# Fitting an antibody around a carrier domain's serine

At the centre of this site sat a serine, flanked by an aspartate and a leucine at the start of a helix. The target was a carrier domain-containing protein, and the binder was an antibody Fv. All the structures and binding effects we describe were computed, and however plausible they seem, none was measured.

Target sequence: MILKEQLISVIYQAIDEVNAVLPPDQQLEKSIHTVLFGESGKLDSLGLVNMIVTTEQKIEENFGIAITLADEKAMSQRNSPFRTVESLAEYIPQLITERQHA

Starting design: VH: EVKLDETGGGLVQPGRPMKLSCVASGFTSPLLIVNWVRQSPEKGLEWVAQILRISIIRETYYSDSVKGRFTISRDDSKSSVYLQMNNLRVEDMGIYYCTGLTRRGFYWGQGTSVTVSS VL: DVVMTQTPLSLPVSLGDQASISCRSSQSVPPTALGDSLRWYLQKPGQSPKVLIYKASNRDSGVPDRFSGSGSGTDFTLKISRVEAEDLGVYFCSQESKSRMTFGGGTKLEIK

The two are predicted to dock like this:
Amino acid sequence: MILKEQLISVIYQAIDEVNAVLPPDQQLEKSIHTVLFGESGKLDSLGLVNMIVTTEQKIEENFGIAITLADEKAMSQRNSPFRTVESLAEYIPQLITERQHA
Amino acid sequence: EVKLDETGGGLVQPGRPMKLSCVASGFTSPLLIVNWVRQSPEKGLEWVAQILRISIIRETYYSDSVKGRFTISRDDSKSSVYLQMNNLRVEDMGIYYCTGLTRRGFYWGQGTSVTVSS
Amino acid sequence: DVVMTQTPLSLPVSLGDQASISCRSSQSVPPTALGDSLRWYLQKPGQSPKVLIYKASNRDSGVPDRFSGSGSGTDFTLKISRVEAEDLGVYFCSQESKSRMTFGGGTKLEIK
């Protein structure tokens, strides 16, 4: 239903909004390989929270779907869904599918 | 009514361990960041440790004064965050608060008193 | 670490006076999308701290409009336009960055 490319675009909208309040040396690059959080990532704890909340807002604006990215169990995940743009884009459809079947 | 409840404080001798608990209740938005903050007359408010509560993210951070002695952890099935305090020192004495950040705001618990006395 | 320096340490006032409390940081306090990096708190005797101001200038829910926050970068101010008895206690500022918090040393607001 929702394409991965559409989700990557929404995540980039969130990155643009987060970048607007960051110094240039802390800004995120718009790439599927961009590290959001973890060992090479630029976001601190509060920065990650900002990114998550902004992404939730952009998903609702673009698709009319209210989801809570941070509250979901990642029981089958080997790695954090918030490590990169790509991992986040892959996680969101799984979460939406699980919400619809709940 | 949102609530953070600290328990586990009390009197302890120097060098001994103690474990604090923080139980969250009434929150409609998830707690994303939980901290322990302590207060003493000599040092005022002093940040102790932080744990993220974001999916499987388990990142923890510690102040230099407690690193290596204290361990913050979580049990999401019990809506709880813990602080294991080993090798307690007199300078660790104070009121320990847990704090929580949600998308709606920042919250303090009521505190639990830790007395370190020989 | 970012050091937060509050002045004054003690602020005696009469009821109805204006009060002003300063908080200065050793490094610029970065903005965030949530704007929660700089907060002000009031701690009344025997109680835990309570959030008054977040984002340097935004009042938390239920906080009277006589409280106002201002400032950016390294220099921040909390003002109380007309001190009431319920405003007495110790005021703290804090910052959060680099996955750490630091707090000011506190300002005791008391009746002279």

Numbering runs sequentially along each chain. Binder residues are labelled heavy or light, and all others, such as that serine, Ser45, belong to the target. Each mutant was made from the best design so far, the parent, and compared with it.

## 1. Light K98R

Light Lys98, in CDR-L3, made a backbone hydrogen bond to Asp44. Our model estimated that K98R left binding about the same, so we kept the parent. Arginine made the same bond, which probably depended little on the side chain.

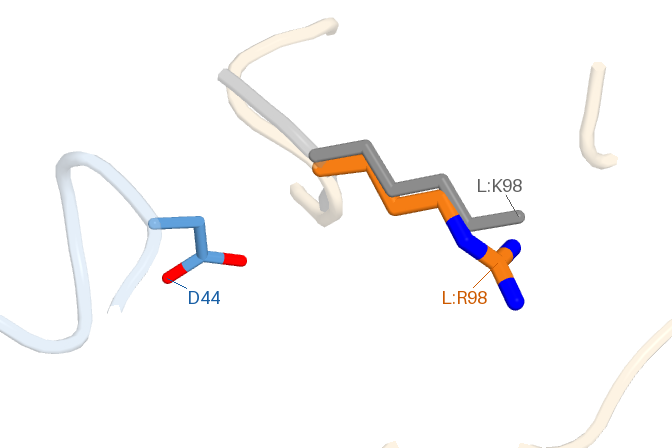
Light K98R beside Asp44, with the old side chain in gray, the new one in orange and target residues in blue. The close-ups each come from a single predicted structure, whose polar contacts are dashed; a bond that most other predictions lack is treated as absent in the text.

## 2. Heavy S55G

Heavy Ser55, in CDR-H2, rested against Phe82 and shared a backbone-to-backbone hydrogen bond with Ala70. Note that S55G was expected to strengthen the complex, and this mutant became the parent.

Glycine gave up Phe82 but kept the bond. Heavy Arg53 gained its own bond to the Ala70 backbone and heavy Ile54 reached Val49, although heavy Ile56 left Asn79. Glycine's small size and backbone freedom may have let the loop settle more closely.

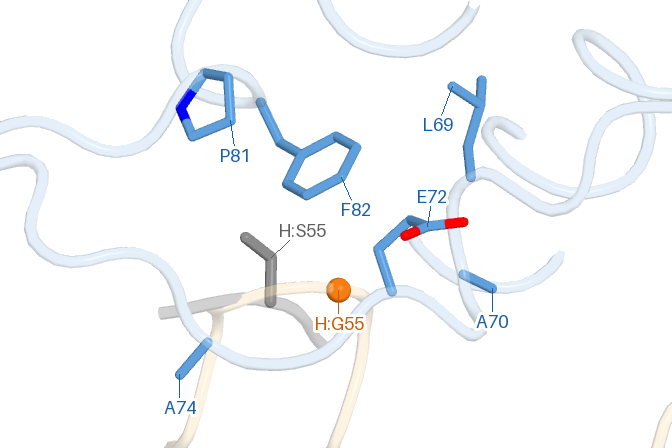
Heavy S55G near Ala70, Pro81 and Phe82.

## 3. Heavy I54L

Heavy Ile54 sat in a hydrophobic patch formed by Leu48, Val49, Ile52, Ala70 and Phe82. For I54L we computed weaker binding, and the parent stayed.

Leucine missed Val49, heavy Gly55 lost its bond to Ala70, and light Leu34 stopped packing against Asn50. Leucine branches farther from the backbone than isoleucine, so shape seemed to matter here beyond hydrophobicity.

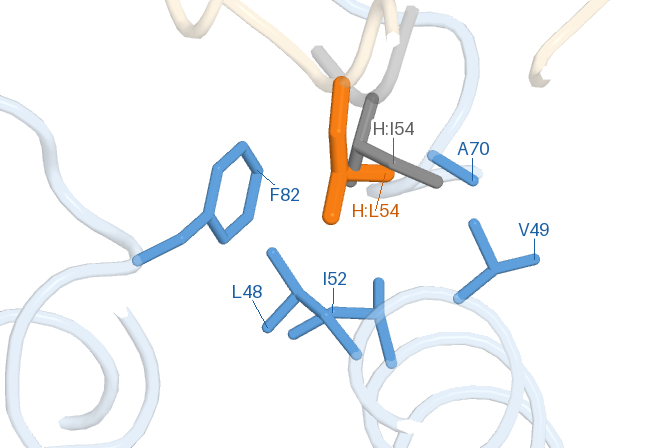
Heavy I54L among Leu48, Val49, Ile52, Ala70 and Phe82.

## 4. Light K98N

We returned to light Lys98 and its backbone bond to Asp44. The binder bearing K98N was predicted to perform like the parent and was set aside. The bond survived, though heavy Ile54 lost Ile52 and light Leu34 lost its packing against Asn50. Positive charge appeared dispensable here.

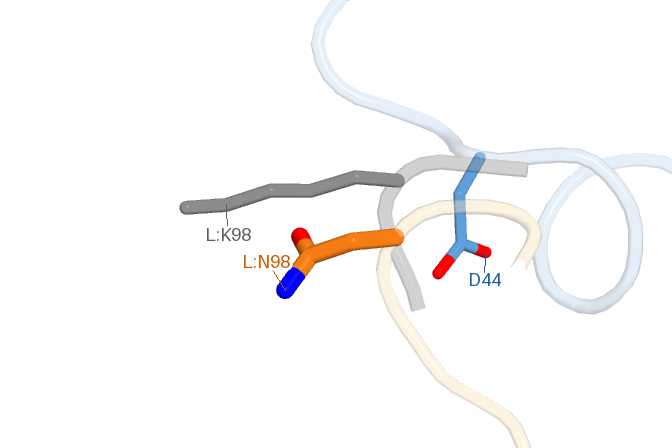
Light K98N beside Asp44.

## 5. Heavy I56V

In this parent, heavy Ile56 lay against Met75 and Pro81. What I56V did to predicted binding was essentially nothing, so isoleucine stayed. Valine only grazed Glu72, and heavy Ile54 lost Ile52. The old loop contacts evidently contributed little.

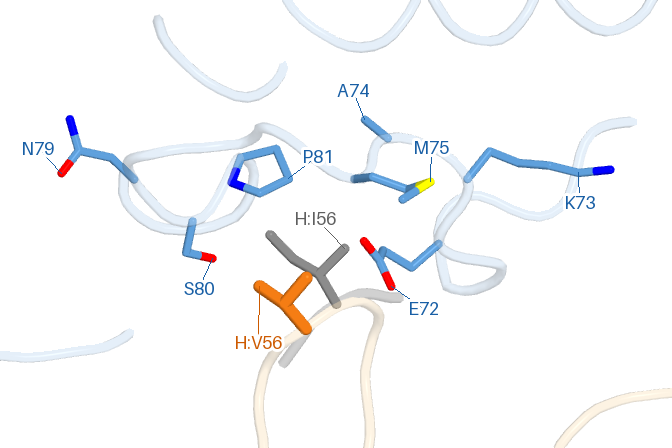
Heavy I56V near Glu72, Met75 and Pro81.

## 6. Heavy E59R

Heavy Glu59, in CDR-H2, leaned on Phe37. Our model estimated that E59R diminished binding, and we dropped it.

Arginine kept Phe37 and added a hydrogen bond to the Gly38 backbone, but heavy Leu52 lost Phe37 and heavy Ile54 lost Phe82. The new bond probably could not repay the disturbed aromatic packing.

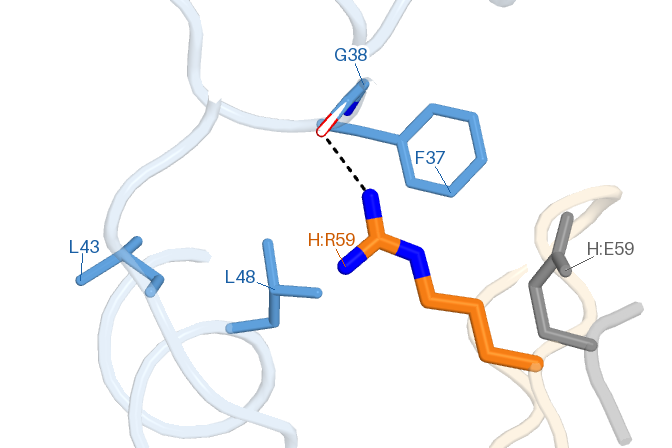
Heavy E59R beside Phe37 and Gly38.

## 7. Heavy P30L

Heavy Pro30, in CDR-H1, touched Asp71. P30L was expected to weaken the complex and was not kept. Leucine touched Asp71 too, so the contacts offered no explanation. Proline's rigid ring may have helped shape the loop.

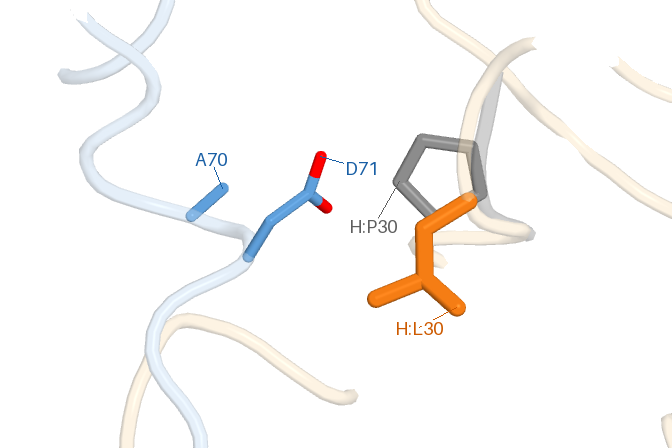
Heavy P30L near Ala70 and Asp71.

## 8. Light T32S

Light Thr32, in CDR-L1, met Leu46 and hydrogen-bonded to Asn50. Computed binding for T32S was about unaltered, and the parent stood. Serine merely brushed Val21, suggesting that threonine's contacts had been worth little.

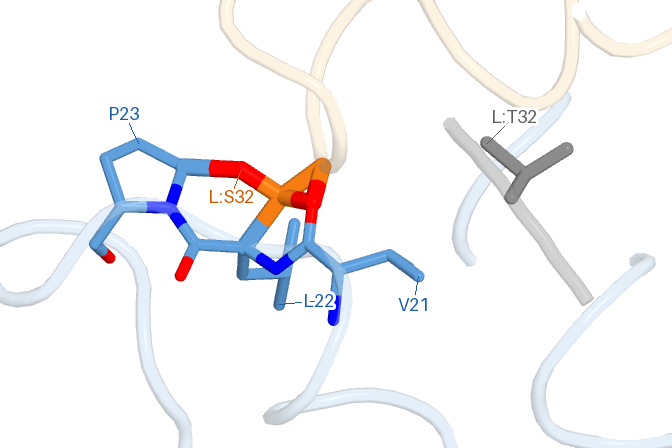
Light T32S near Val21, Leu22 and Pro23, with the old binder laid onto the new pose.

## 9. Heavy L52F

Heavy Leu52, in CDR-H2, lay against Phe37 and Ser45. The binder bearing L52F underperformed the parent in our predictions and was discarded.

Phenylalanine added Leu48 and Val49, and heavy Ile57 reached Ser80. However, heavy Arg53 and heavy Gly55 both lost their bonds to Ala70. The ring probably wedged the loop away from that backbone.

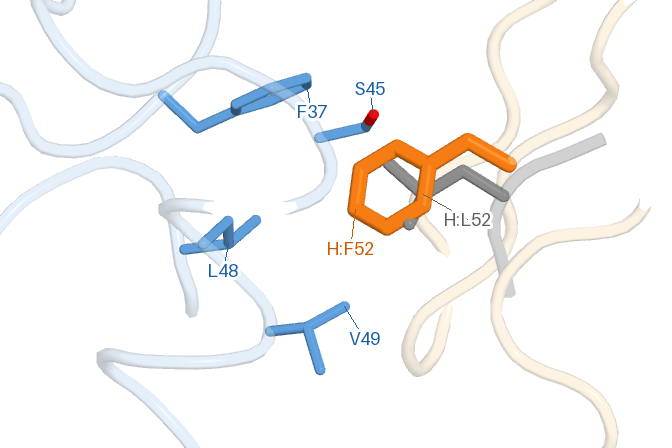
Heavy L52F among Phe37, Ser45, Leu48 and Val49.

## 10. Heavy I56L

We revisited heavy Ile56, which rested on Met75 and Pro81. What I56L did to predicted binding was reduce it, so the parent remained.

Leucine found no lasting contact, and heavy Arg53 lost its bond to Ala70. Since valine had been tolerated, branching at the beta carbon may have helped hold the loop's shape.

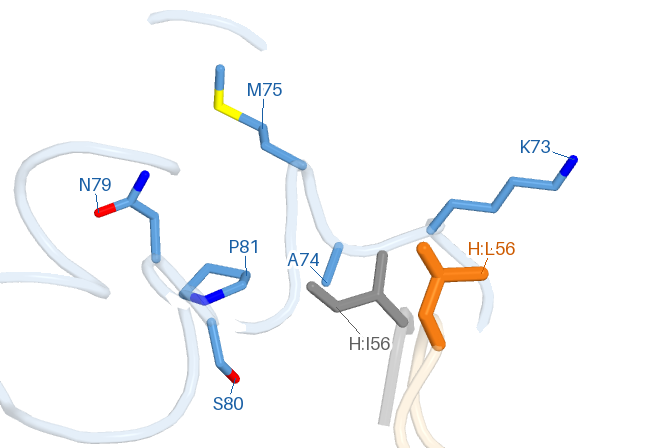
Heavy I56L near Met75, Ser80 and Pro81.

## 11. Light E96Y

Light Glu96, in CDR-L3, touched Leu46. Our model estimated that E96Y greatly diminished binding, and we left it behind.

Tyrosine still touched Leu46, but heavy Arg53 and heavy Gly55 lost their bonds to Ala70. Those losses on the other chain suggested that the bulky ring had shifted how the whole antibody sat.

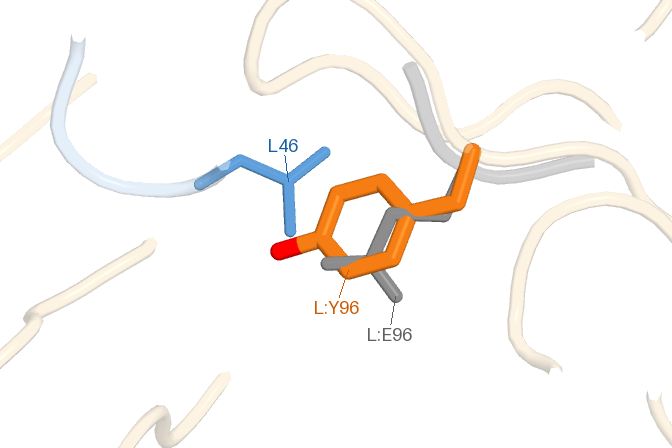
Light E96Y beside Leu46, with the old binder laid onto the new pose.

## 12. Heavy I57L

Heavy Ile57, in CDR-H2, contacted Phe37 and Phe82. Note that I57L was expected to strengthen the complex, making this mutant the parent.

Leucine met the same rings, and heavy Ile56 picked up Lys73. The contacts said little about why, though leucine's shape may have fitted the aromatic pair more comfortably.

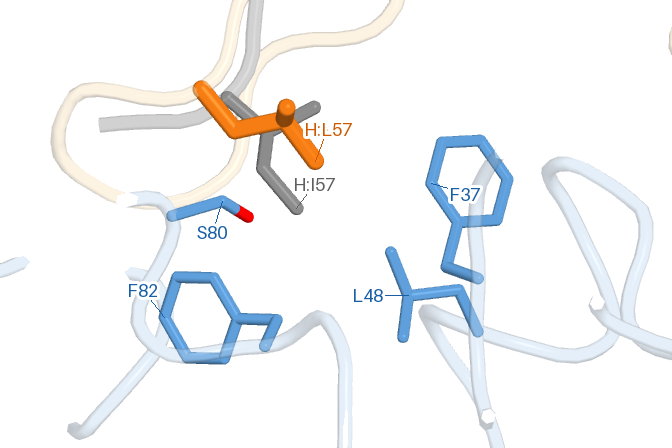
Heavy I57L with Phe37, Leu48, Ser80 and Phe82.

## 13. Heavy I54L

In the new parent, heavy Ile54 still contacted Leu48, Val49, Ile52, Ala70 and Phe82. For I54L we again computed weaker binding, and isoleucine stayed. This time leucine missed Ile52, and heavy Ile56 lost Lys73. In both backgrounds, leucine seemed unable to cover the whole patch.

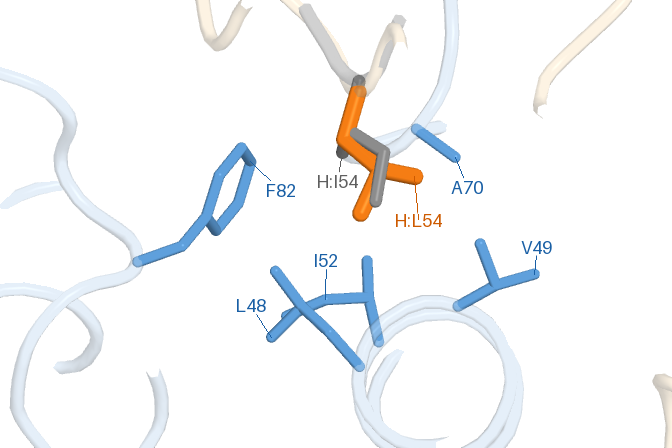
Heavy I54L among Leu48, Val49, Ile52, Ala70 and Phe82.

## 14. Light T32Y

By now, light Thr32 only skimmed Val21. The binder bearing T32Y was predicted to outperform the parent and took its place.

Tyrosine spread across Val21, Leu22, Leu46, Gly47 and Asn50, while light Glu96 let go of Leu46. The ring probably filled a largely nonpolar hollow that threonine and serine were too small to occupy.

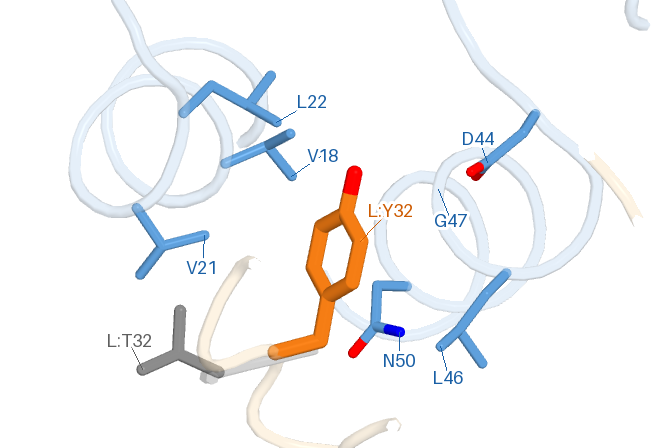
Light T32Y among Val21, Leu22, Leu46, Gly47 and Asn50.

## 15. Heavy G55D

Heavy Gly55 shared its backbone bond with Ala70. What G55D did to predicted binding was reduce it sharply, so glycine stayed.

Aspartate lost that bond, instead touching Phe37 and hydrogen-bonding to Ser80. Light Glu96 regained Leu46, but heavy Leu32 left Ala70, and heavy Pro30 and heavy Arg53 lost their packing and backbone bond, respectively, at Asp71. A charged side chain apparently could not fit without displacing the loop.

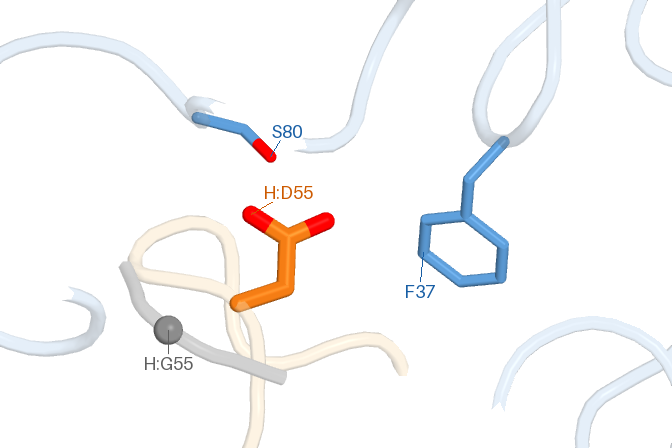
Heavy G55D near Phe37 and Ser80, with the old binder laid onto the new pose.

## 16. Heavy I56T

Heavy Ile56 now lay against Gln77 and Pro81. Our model estimated that I56T hardly changed binding, and we kept the parent. Threonine made only glancing contact with Glu72 through Met75 and with Pro81. Like valine it is beta-branched, supporting the idea that shape mattered more than contact here.

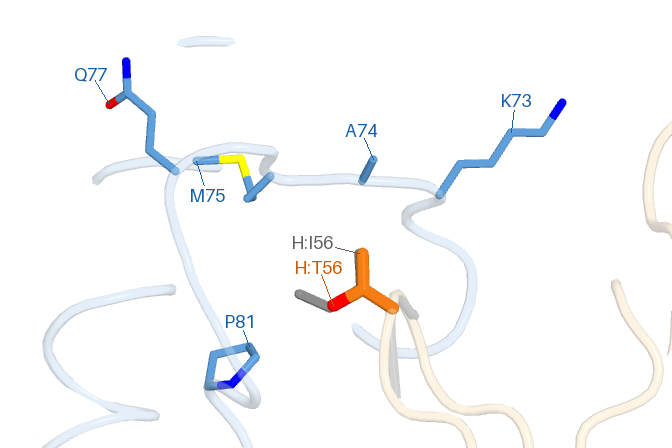
Heavy I56T near Met75, Gln77 and Pro81.

## 17. Heavy Q50L

Heavy Gln50, in CDR-H2, hydrogen-bonded to Ser45. Q50L was expected to weaken the complex greatly and was rejected. Leucine scarcely reached Ser45, and heavy Leu32 lost Ala70. The replacement probably deprived the serine's hydroxyl of a polar partner.

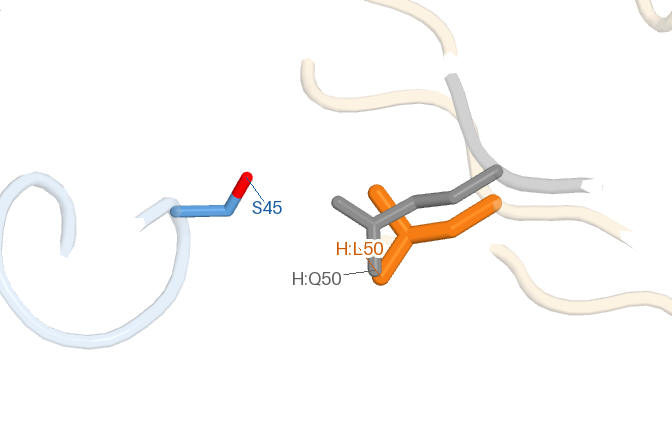
Heavy Q50L beside Ser45.

## What this target wanted

The best design carried heavy S55G, heavy I57L and light T32Y. It was predicted to bind far better than the start, with a confidently modelled interface.

Final design: VH: EVKLDETGGGLVQPGRPMKLSCVASGFTSPLLIVNWVRQSPEKGLEWVAQILRIGILRETYYSDSVKGRFTISRDDSKSSVYLQMNNLRVEDMGIYYCTGLTRRGFYWGQGTSVTVSS VL: DVVMTQTPLSLPVSLGDQASISCRSSQSVPPYALGDSLRWYLQKPGQSPKVLIYKASNRDSGVPDRFSGSGSGTDFTLKISRVEAEDLGVYFCSQESKSRMTFGGGTKLEIK

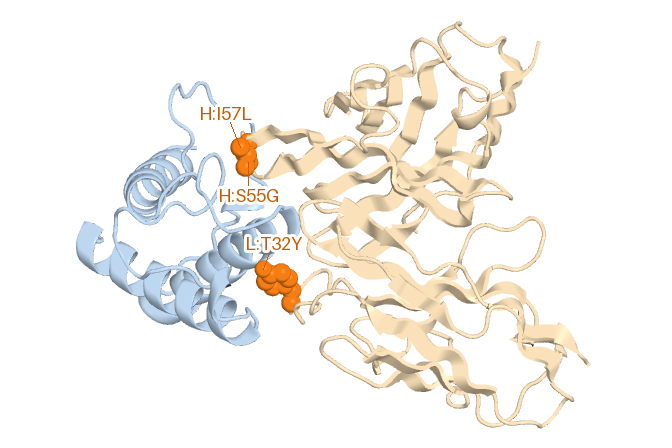
The final complex, with the target in pale blue, the binder in pale orange and side chains that differ from the start as orange spheres.

The predictions favored a polar centre with well-fitted hydrophobic groups around it. Ser45 wanted a hydrogen-bonding partner at heavy Gln50, and it also bonded to light Ser99. Isoleucine at heavy 54 suited the patch around Leu48, Val49 and Ile52. Leucines at heavy 52 and 57 suited Phe37, with the latter also meeting Phe82. A large aromatic at light 32 suited the space between Val21, Leu22 and Leu46.

Glycine was favored at heavy 55, where it joined heavy Arg53 in bonding to the Ala70 backbone. Heavy Arg103 formed salt bridges with Glu56 and Asp71, though it was never varied. Light 98 tolerated both polar replacements, and heavy 56 tolerated beta-branched ones.

The predictions argued against aromatic bulk at heavy 52 or light 96, aspartate at heavy 55, arginine at heavy 59, and leucine at heavy 30, 50, 54 or 56. Above all, they disfavored gaining a contact at the expense of the backbone bonds to Ala70.